# Side-chain changes in a minibinder against RaiA

A lone tryptophan, followed along its strand by two methionines, marks the site considered here on the ribosome-associated translation inhibitor RaiA. The binder is a helical miniprotein of 84 residues. All structures and binding effects described here are computed, and none is measured.

Target sequence: MNISVKSVHFHADQKLVNYIEKKISRLNRYFDRTNIEAEVHLKLQDNGGRVQDKITEVKLHVPGGWMMDKKTSKTFESAINASVDTLRRQLLRHKEKTNGHGRIIEE

Starting binder sequence: MSRRERYEARIRRLLRRIEAAIERLGPDIPAQDAENFRYMAGHVAAKLAAGELNERQLREAVYYLLMLYEELLQYERAARRRRQ

Predicted starting complex, target first:
Amino acid sequence: MNISVKSVHFHADQKLVNYIEKKISRLNRYFDRTNIEAEVHLKLQDNGGRVQDKITEVKLHVPGGWMMDKKTSKTFESAINASVDTLRRQLLRHKEKTNGHGRIIEE
Amino acid sequence: MSRRERYEARIRRLLRRIEAAIERLGPDIPAQDAENFRYMAGHVAAKLAAGELNERQLREAVYYLLMLYEELLQYERAARRRRQ
Repeated sequence: MNISVKSVHFHADQKLVNYIEKKISRLNRYFDRTNIEAEVHLKLQDNGGRVQDKITEVKLHVPGGWMMDKKTSKTFESAINASVDTLRRQLLRHKEKTNGHGRIIEE
Repeated sequence: MSRRERYEARIRRLLRRIEAAIERLGPDIPAQDAENFRYMAGHVAAKLAAGELNERQLREAVYYLLMLYEELLQYERAARRRRQ
């Protein structure tokens, strides 16, 4: 699995990057012999001098398509956990459609 | 109508259906979830408007938007069950 973690205008420590890579890599188990590509952007939102909100934007490229999710939370860890839950549901629905069930668009 | 044009028309139709579904749900969908659906659909809309999608990517966008719309329908089903 290829995972790219990029922080926007700040430096994410390695412990956070390792956590994100571990969580995202669990999504690969839904694809036999196929690696997914993941792009993760970490952002901080200024809240007027209060503790900044943490934003995760995740884009997956999978066979036959792509998926994305954006979450905002008080920590990057909780945001990425929520993103993984959402993307897991999207991946399962995508896999069901690519098995030919409900295929209608192009031959 | 070309295959590209058919995909583009379908994308525009799906974007309208997704927005309409979010509006129909109103309080039945958490605001953060509605924002997330709008973010995801808005990303596709922006790429379509900028001409950044080739034909394969247009087909992939149709499937992605269909998946988003089906998830919104699950919110509607859950809301109906709560009222029964």

Each variant makes one change in the binder and is compared with the parent sequence, the best design up to that point.

## 1. A to T at position 61

The variant with A to T at position 61, in helix 3, shows improved predicted binding. The starting design has no reliable pose for comparison, and the threonine only grazes target W66, so the contacts leave the gain unexplained. T61 is carried forward.

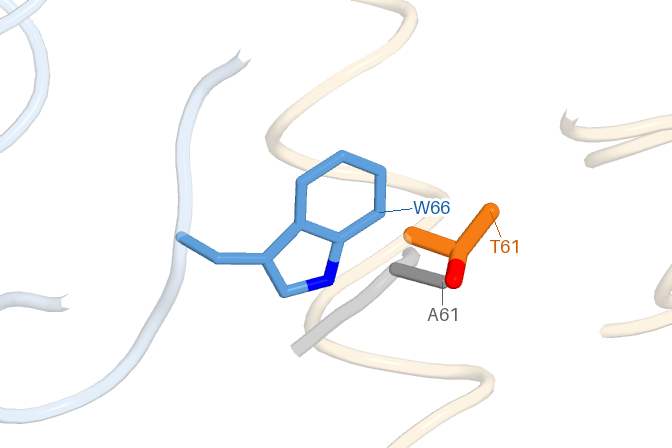
A to T at position 61 beside target W66, with the old side chain gray, the new one orange and target residues blue. Only one of the repeated predictions is pictured each time, with dashes for its possible hydrogen bonds; the text follows the consensus of the predictions, so the two can differ.

## 2. Y to A at position 39

Y to A at position 39, in helix 2, is expected to weaken binding greatly. The tyrosine rests against target E57, M68 and K70, whereas the alanine variant cannot be placed with confidence. A methyl group is probably too small to cover these strand residues. Y39 stays.

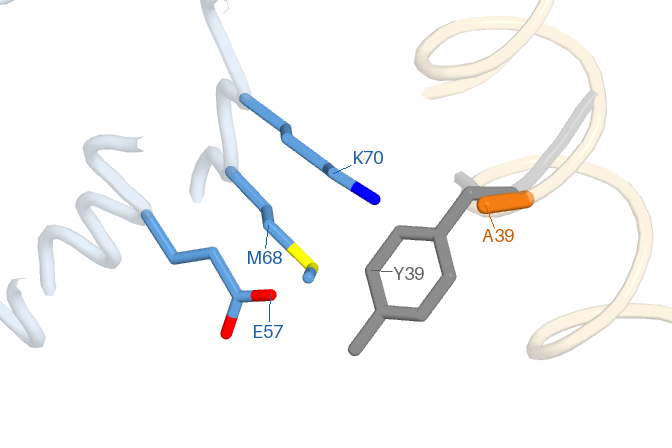
Y to A at position 39, laid onto the parent pose, with target E57, M68 and K70.

## 3. E to N at position 60

Carrying E to N at position 60, in helix 3, the binder is predicted to bind worse than the parent sequence. Glutamate lies against target G64 and G65; asparagine hydrogen-bonds to the G64 backbone and meets target H94. Binder H43 and K47 also gain contact with target W66, and binder R56 with G64. These additions do not explain the decline, and E60 is retained.

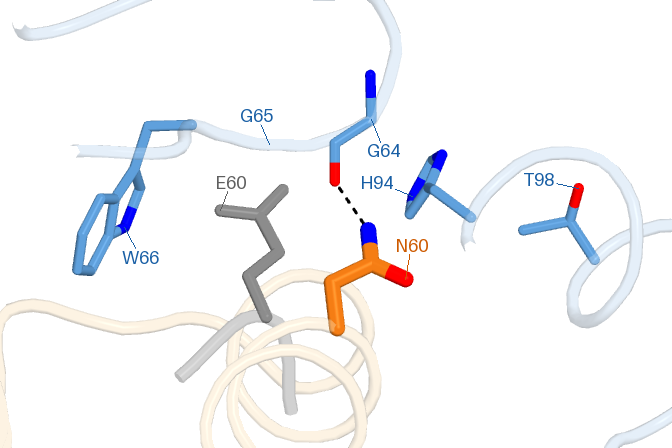
E to N at position 60, with target G64, G65, W66, H94 and T98.

## 4. E to L at position 71

The variant with E to L at position 71, in helix 3, shows reduced predicted binding. Glutamate forms salt bridges with target R89 and R93, while leucine leaves the pose uncertain. The likely cost is the loss of a negative charge facing these arginines. E71 is kept.

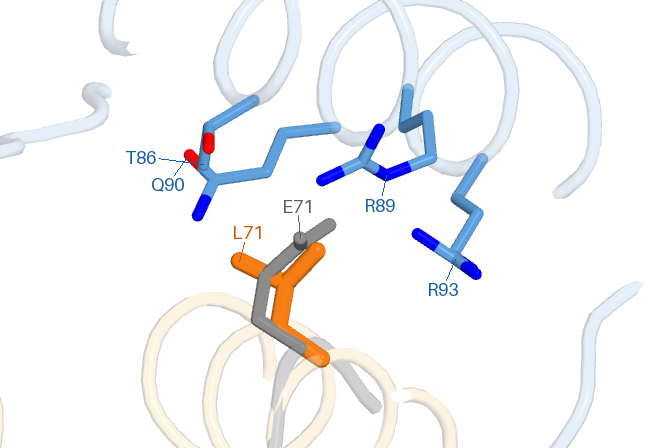
E to L at position 71, laid onto the parent pose, with target T86, R89, Q90 and R93.

## 5. E to N at position 71

E to N at position 71 is expected to weaken binding severely, again without a dependable pose. Asparagine is polar, but it is shorter than glutamate and cannot form its salt bridges. Together with the leucine result, this suggests that the target's arginines call for charge and reach, and E71 remains.

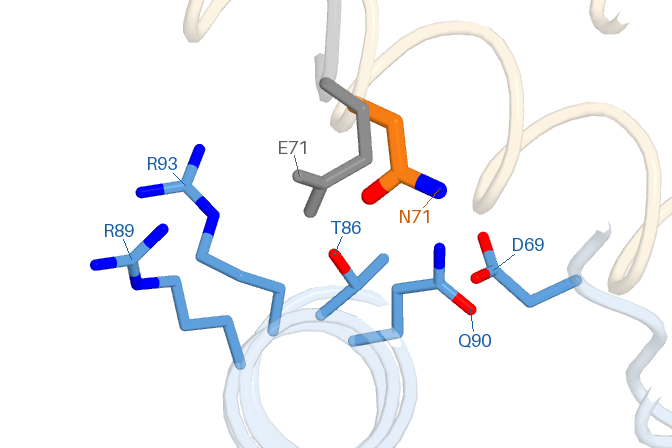
E to N at position 71, with target D69, T86, R89, Q90 and R93.

## 6. Q to Y at position 74

Carrying Q to Y at position 74, in helix 3, the binder is predicted to bind far better than the parent sequence. Glutamine only brushes target R89 and R93, and tyrosine makes no persistent contact, although binder E60 now reaches target W66. The contacts hardly explain so large a gain, which may be indirect. Y74 joins T61 in the parent sequence.

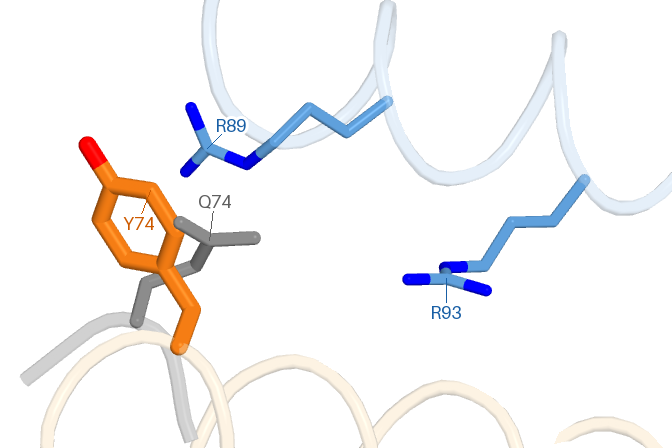
Q to Y at position 74, with target R89 and R93.

## 7. E to D at position 70

The variant with E to D at position 70, in helix 3, shows reduced computed binding. Both acids lie against target R93 and form a salt bridge with it, and binder Y63 gains contact with target K97. The shorter aspartate may impose a poorer geometry, though no lost contact shows this. E70 stays.

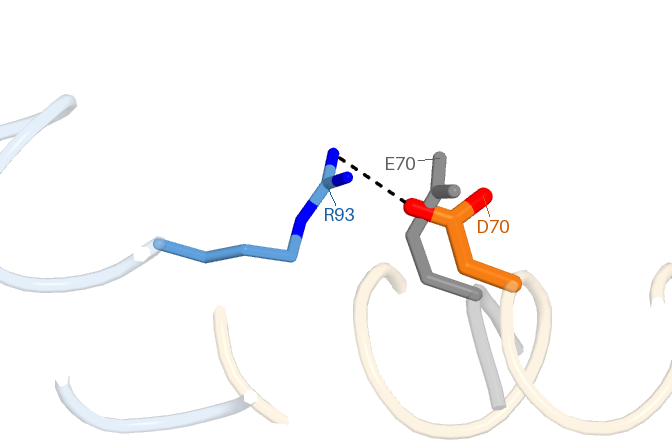
E to D at position 70, with target R93.

## 8. L to Y at position 53

L to Y at position 53, in a binder loop, is expected to weaken binding. Leucine has no lasting target contact, and tyrosine merely skims target W66. Meanwhile, binder E60 trades W66 for target G64, and binder Y63 meets target K97. The larger ring may disturb the fit around the tryptophan, and L53 is retained.

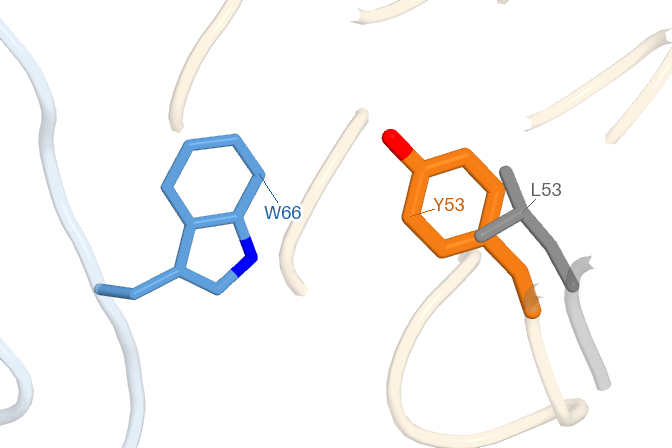
L to Y at position 53, with target W66.

## 9. Y to W at position 64

Carrying Y to W at position 64, in helix 3, the binder is predicted to bind worse than the parent sequence. Either ring sits against target W66, M67 and M68, but only tyrosine hydrogen-bonds to the M68 backbone. That bond, presumably made by the hydroxyl, seems to supply something that aromatic bulk cannot. Y64 is kept.

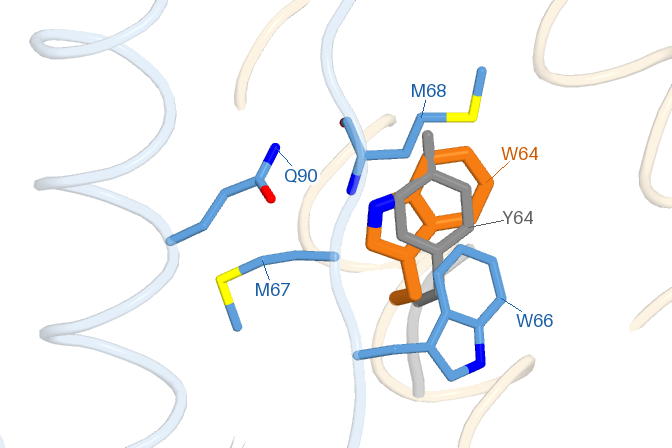
Y to W at position 64, with target W66, M67, M68 and Q90.

## 10. R to E at position 10

The variant with R to E at position 10, in helix 1, shows essentially unchanged predicted binding. Arginine contacts target E107 and forms a salt bridge with it, whereas glutamate finds no regular partner. An ion pair with the target's last residue may be too mobile to contribute much. The parent sequence keeps R10.

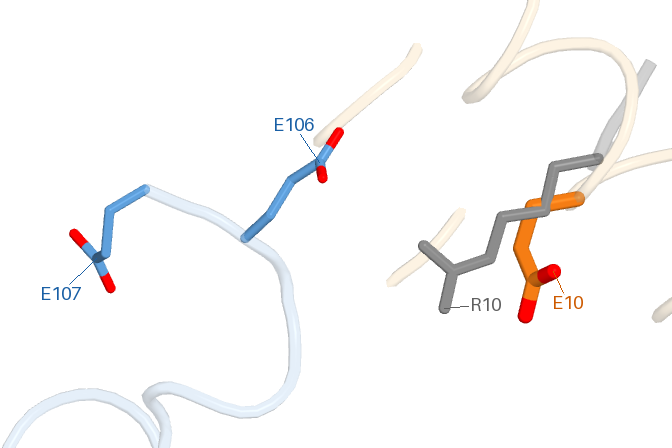
R to E at position 10, with target E106 and E107.

## 11. Y to Q at position 75

Y to Q at position 75, in helix 3, is expected to improve binding greatly. Tyrosine makes no sustained target contact, while glutamine lightly touches target R89. Binder H43, E60 and M67 gain contacts with target M68, G64 and R93, respectively, although binder E70 loses its salt bridge to R93. The benefit plausibly comes from better seating of helices 2 and 3. Q75 is carried forward with T61 and Y74.

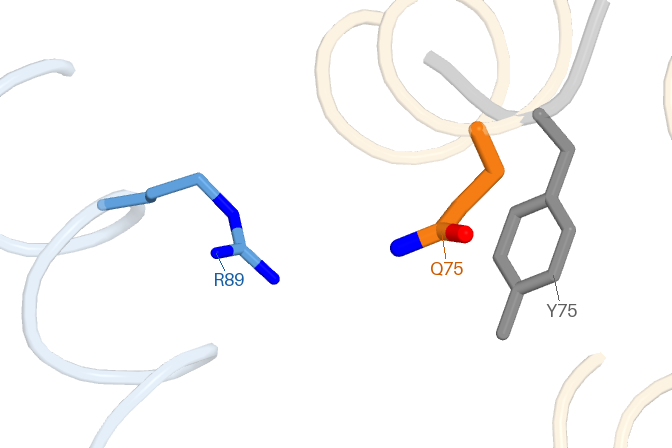
Y to Q at position 75, with target R89.

## 12. E to F at position 60

Carrying E to F at position 60, the binder is predicted to bind worse than the parent sequence. Phenylalanine keeps glutamate's contacts with target G64, G65 and W66 and adds target V62, M67 and I104. Binder Y39, H43 and R56 also gain contacts, but binder L66 and M67 lose theirs with target K97 and R93. The ring may favor the strand and loops at the expense of the target helix. E60 remains.

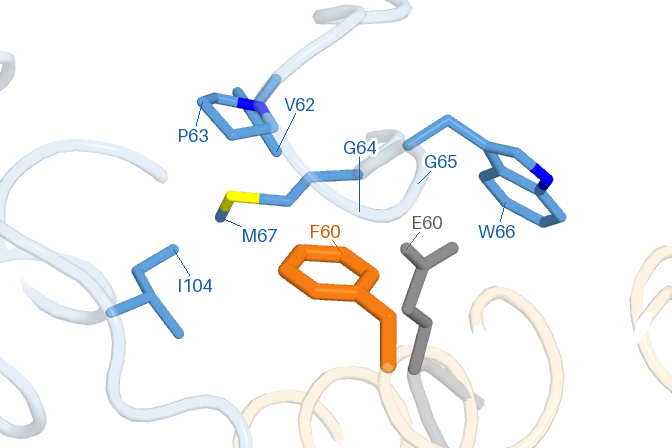
E to F at position 60, with target V62, G64, G65, W66, M67 and I104.

## 13. Y to M at position 39

The variant with Y to M at position 39 shows reduced predicted binding. In this parent sequence, tyrosine hydrogen-bonds to target E57 and lies against both E57 and K70; methionine scarcely reaches K70. Binder H43 also parts from target M68, and binder M67 from target R93. As with alanine, the missing phenol ring is the likely cause, and Y39 stays.

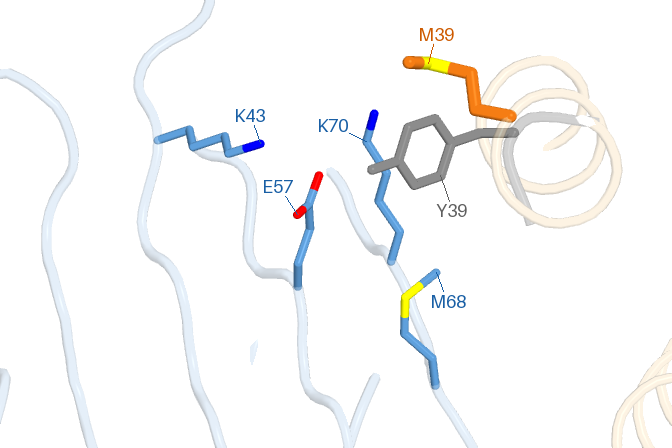
Y to M at position 39, with target K43, E57, M68 and K70.

## 14. Q to L at position 32

Q to L at position 32, in helix 2, is expected to leave binding much as it is. Glutamine hydrogen-bonds to target D53 and rests on target T72, while leucine makes only glancing contact with either. The bond apparently adds little, perhaps because water competes for it. The change is not adopted.

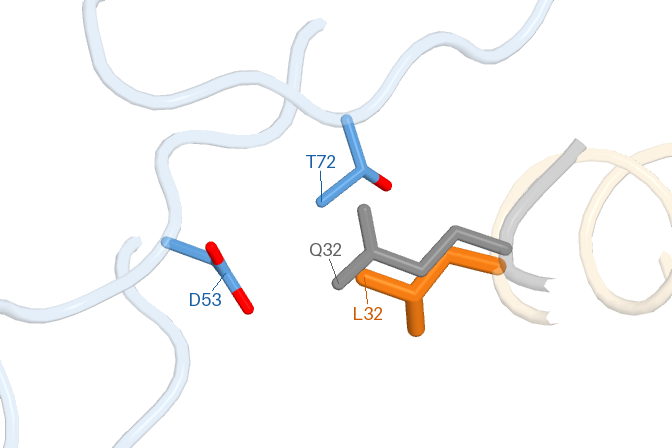
Q to L at position 32, with target D53 and T72.

## 15. R to E at position 10, alongside Q75

Carrying R to E at position 10, the binder is predicted to bind much like the parent sequence, which now includes Q75. Here arginine lies against target E106, glutamate just brushes target I105, and binder E60 loses contact with target W66. The target's tail again seems to matter little, and R10 is retained.

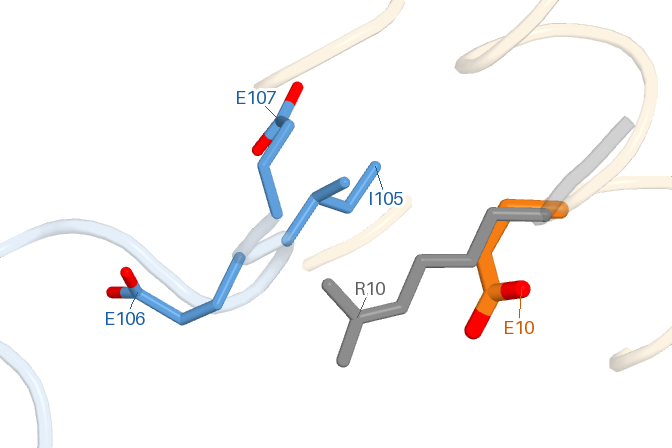
R to E at position 10, with target I105, E106 and E107.

## 16. N to V at position 36

The variant with N to V at position 36, in helix 2, shows sharply reduced predicted binding. Asparagine sits against target K70 and hydrogen-bonds to target T72; with valine, no trustworthy pose emerges. Valine lacks the polar amide, and its β-branched shape suits helices poorly, so either property could contribute. N36 is kept.

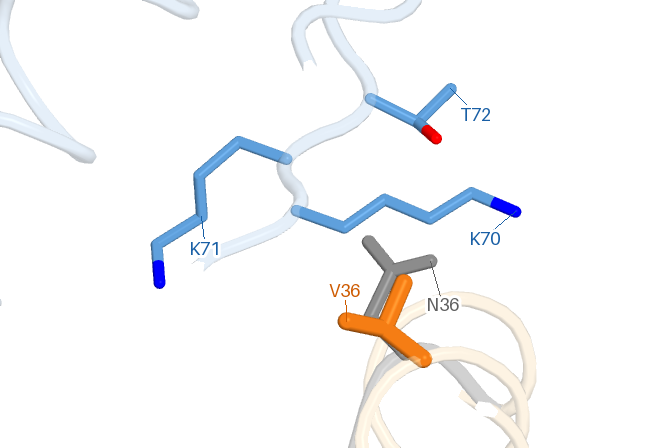
N to V at position 36, with target K70, K71 and T72.

## What the predictions favor

The best design combines A to T at position 61, Q to Y at position 74 and Y to Q at position 75. Its interface is modelled with confidence, and it is predicted to bind far better than the start.

Final binder sequence: MSRRERYEARIRRLLRRIEAAIERLGPDIPAQDAENFRYMAGHVAAKLAAGELNERQLRETVYYLLMLYEELLYQERAARRRRQ

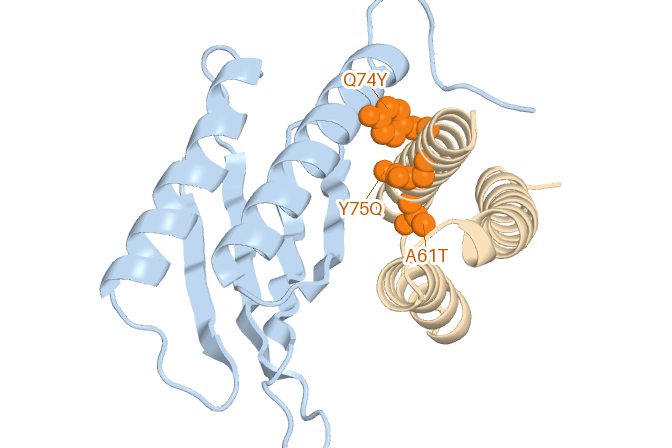
The final complex, with the target pale blue, the binder pale orange and side chains that differ from the start as orange spheres.

Against the target's strands, the predictions favor side chains that both pack and hydrogen-bond: binder N36 at target K70 and T72, binder Y39 at target E57 and K70, and binder Y64 along target W66 to M68. Binder M40 and H43 also cover target M68, though neither is varied.

Against the target helix, they favor glutamate at binder position 71, paired with target R89 and R93, and glutamate over aspartate at position 70. Binder L66 and M67, also unvaried, supply nonpolar packing. Tyrosine is preferred at position 74, where it rests on target R89 in the final model, as are glutamine at 75 and threonine at 61, despite their slight contact.

Binder positions 10 and 32 tolerate the changes tried. The predictions disfavor removing the charge at 71, giving up the hydrogen-bonding side chains at 36, 39 or 64, and placing tyrosine at 53. They also favor keeping glutamate at 60, even though asparagine and phenylalanine each bring new contacts.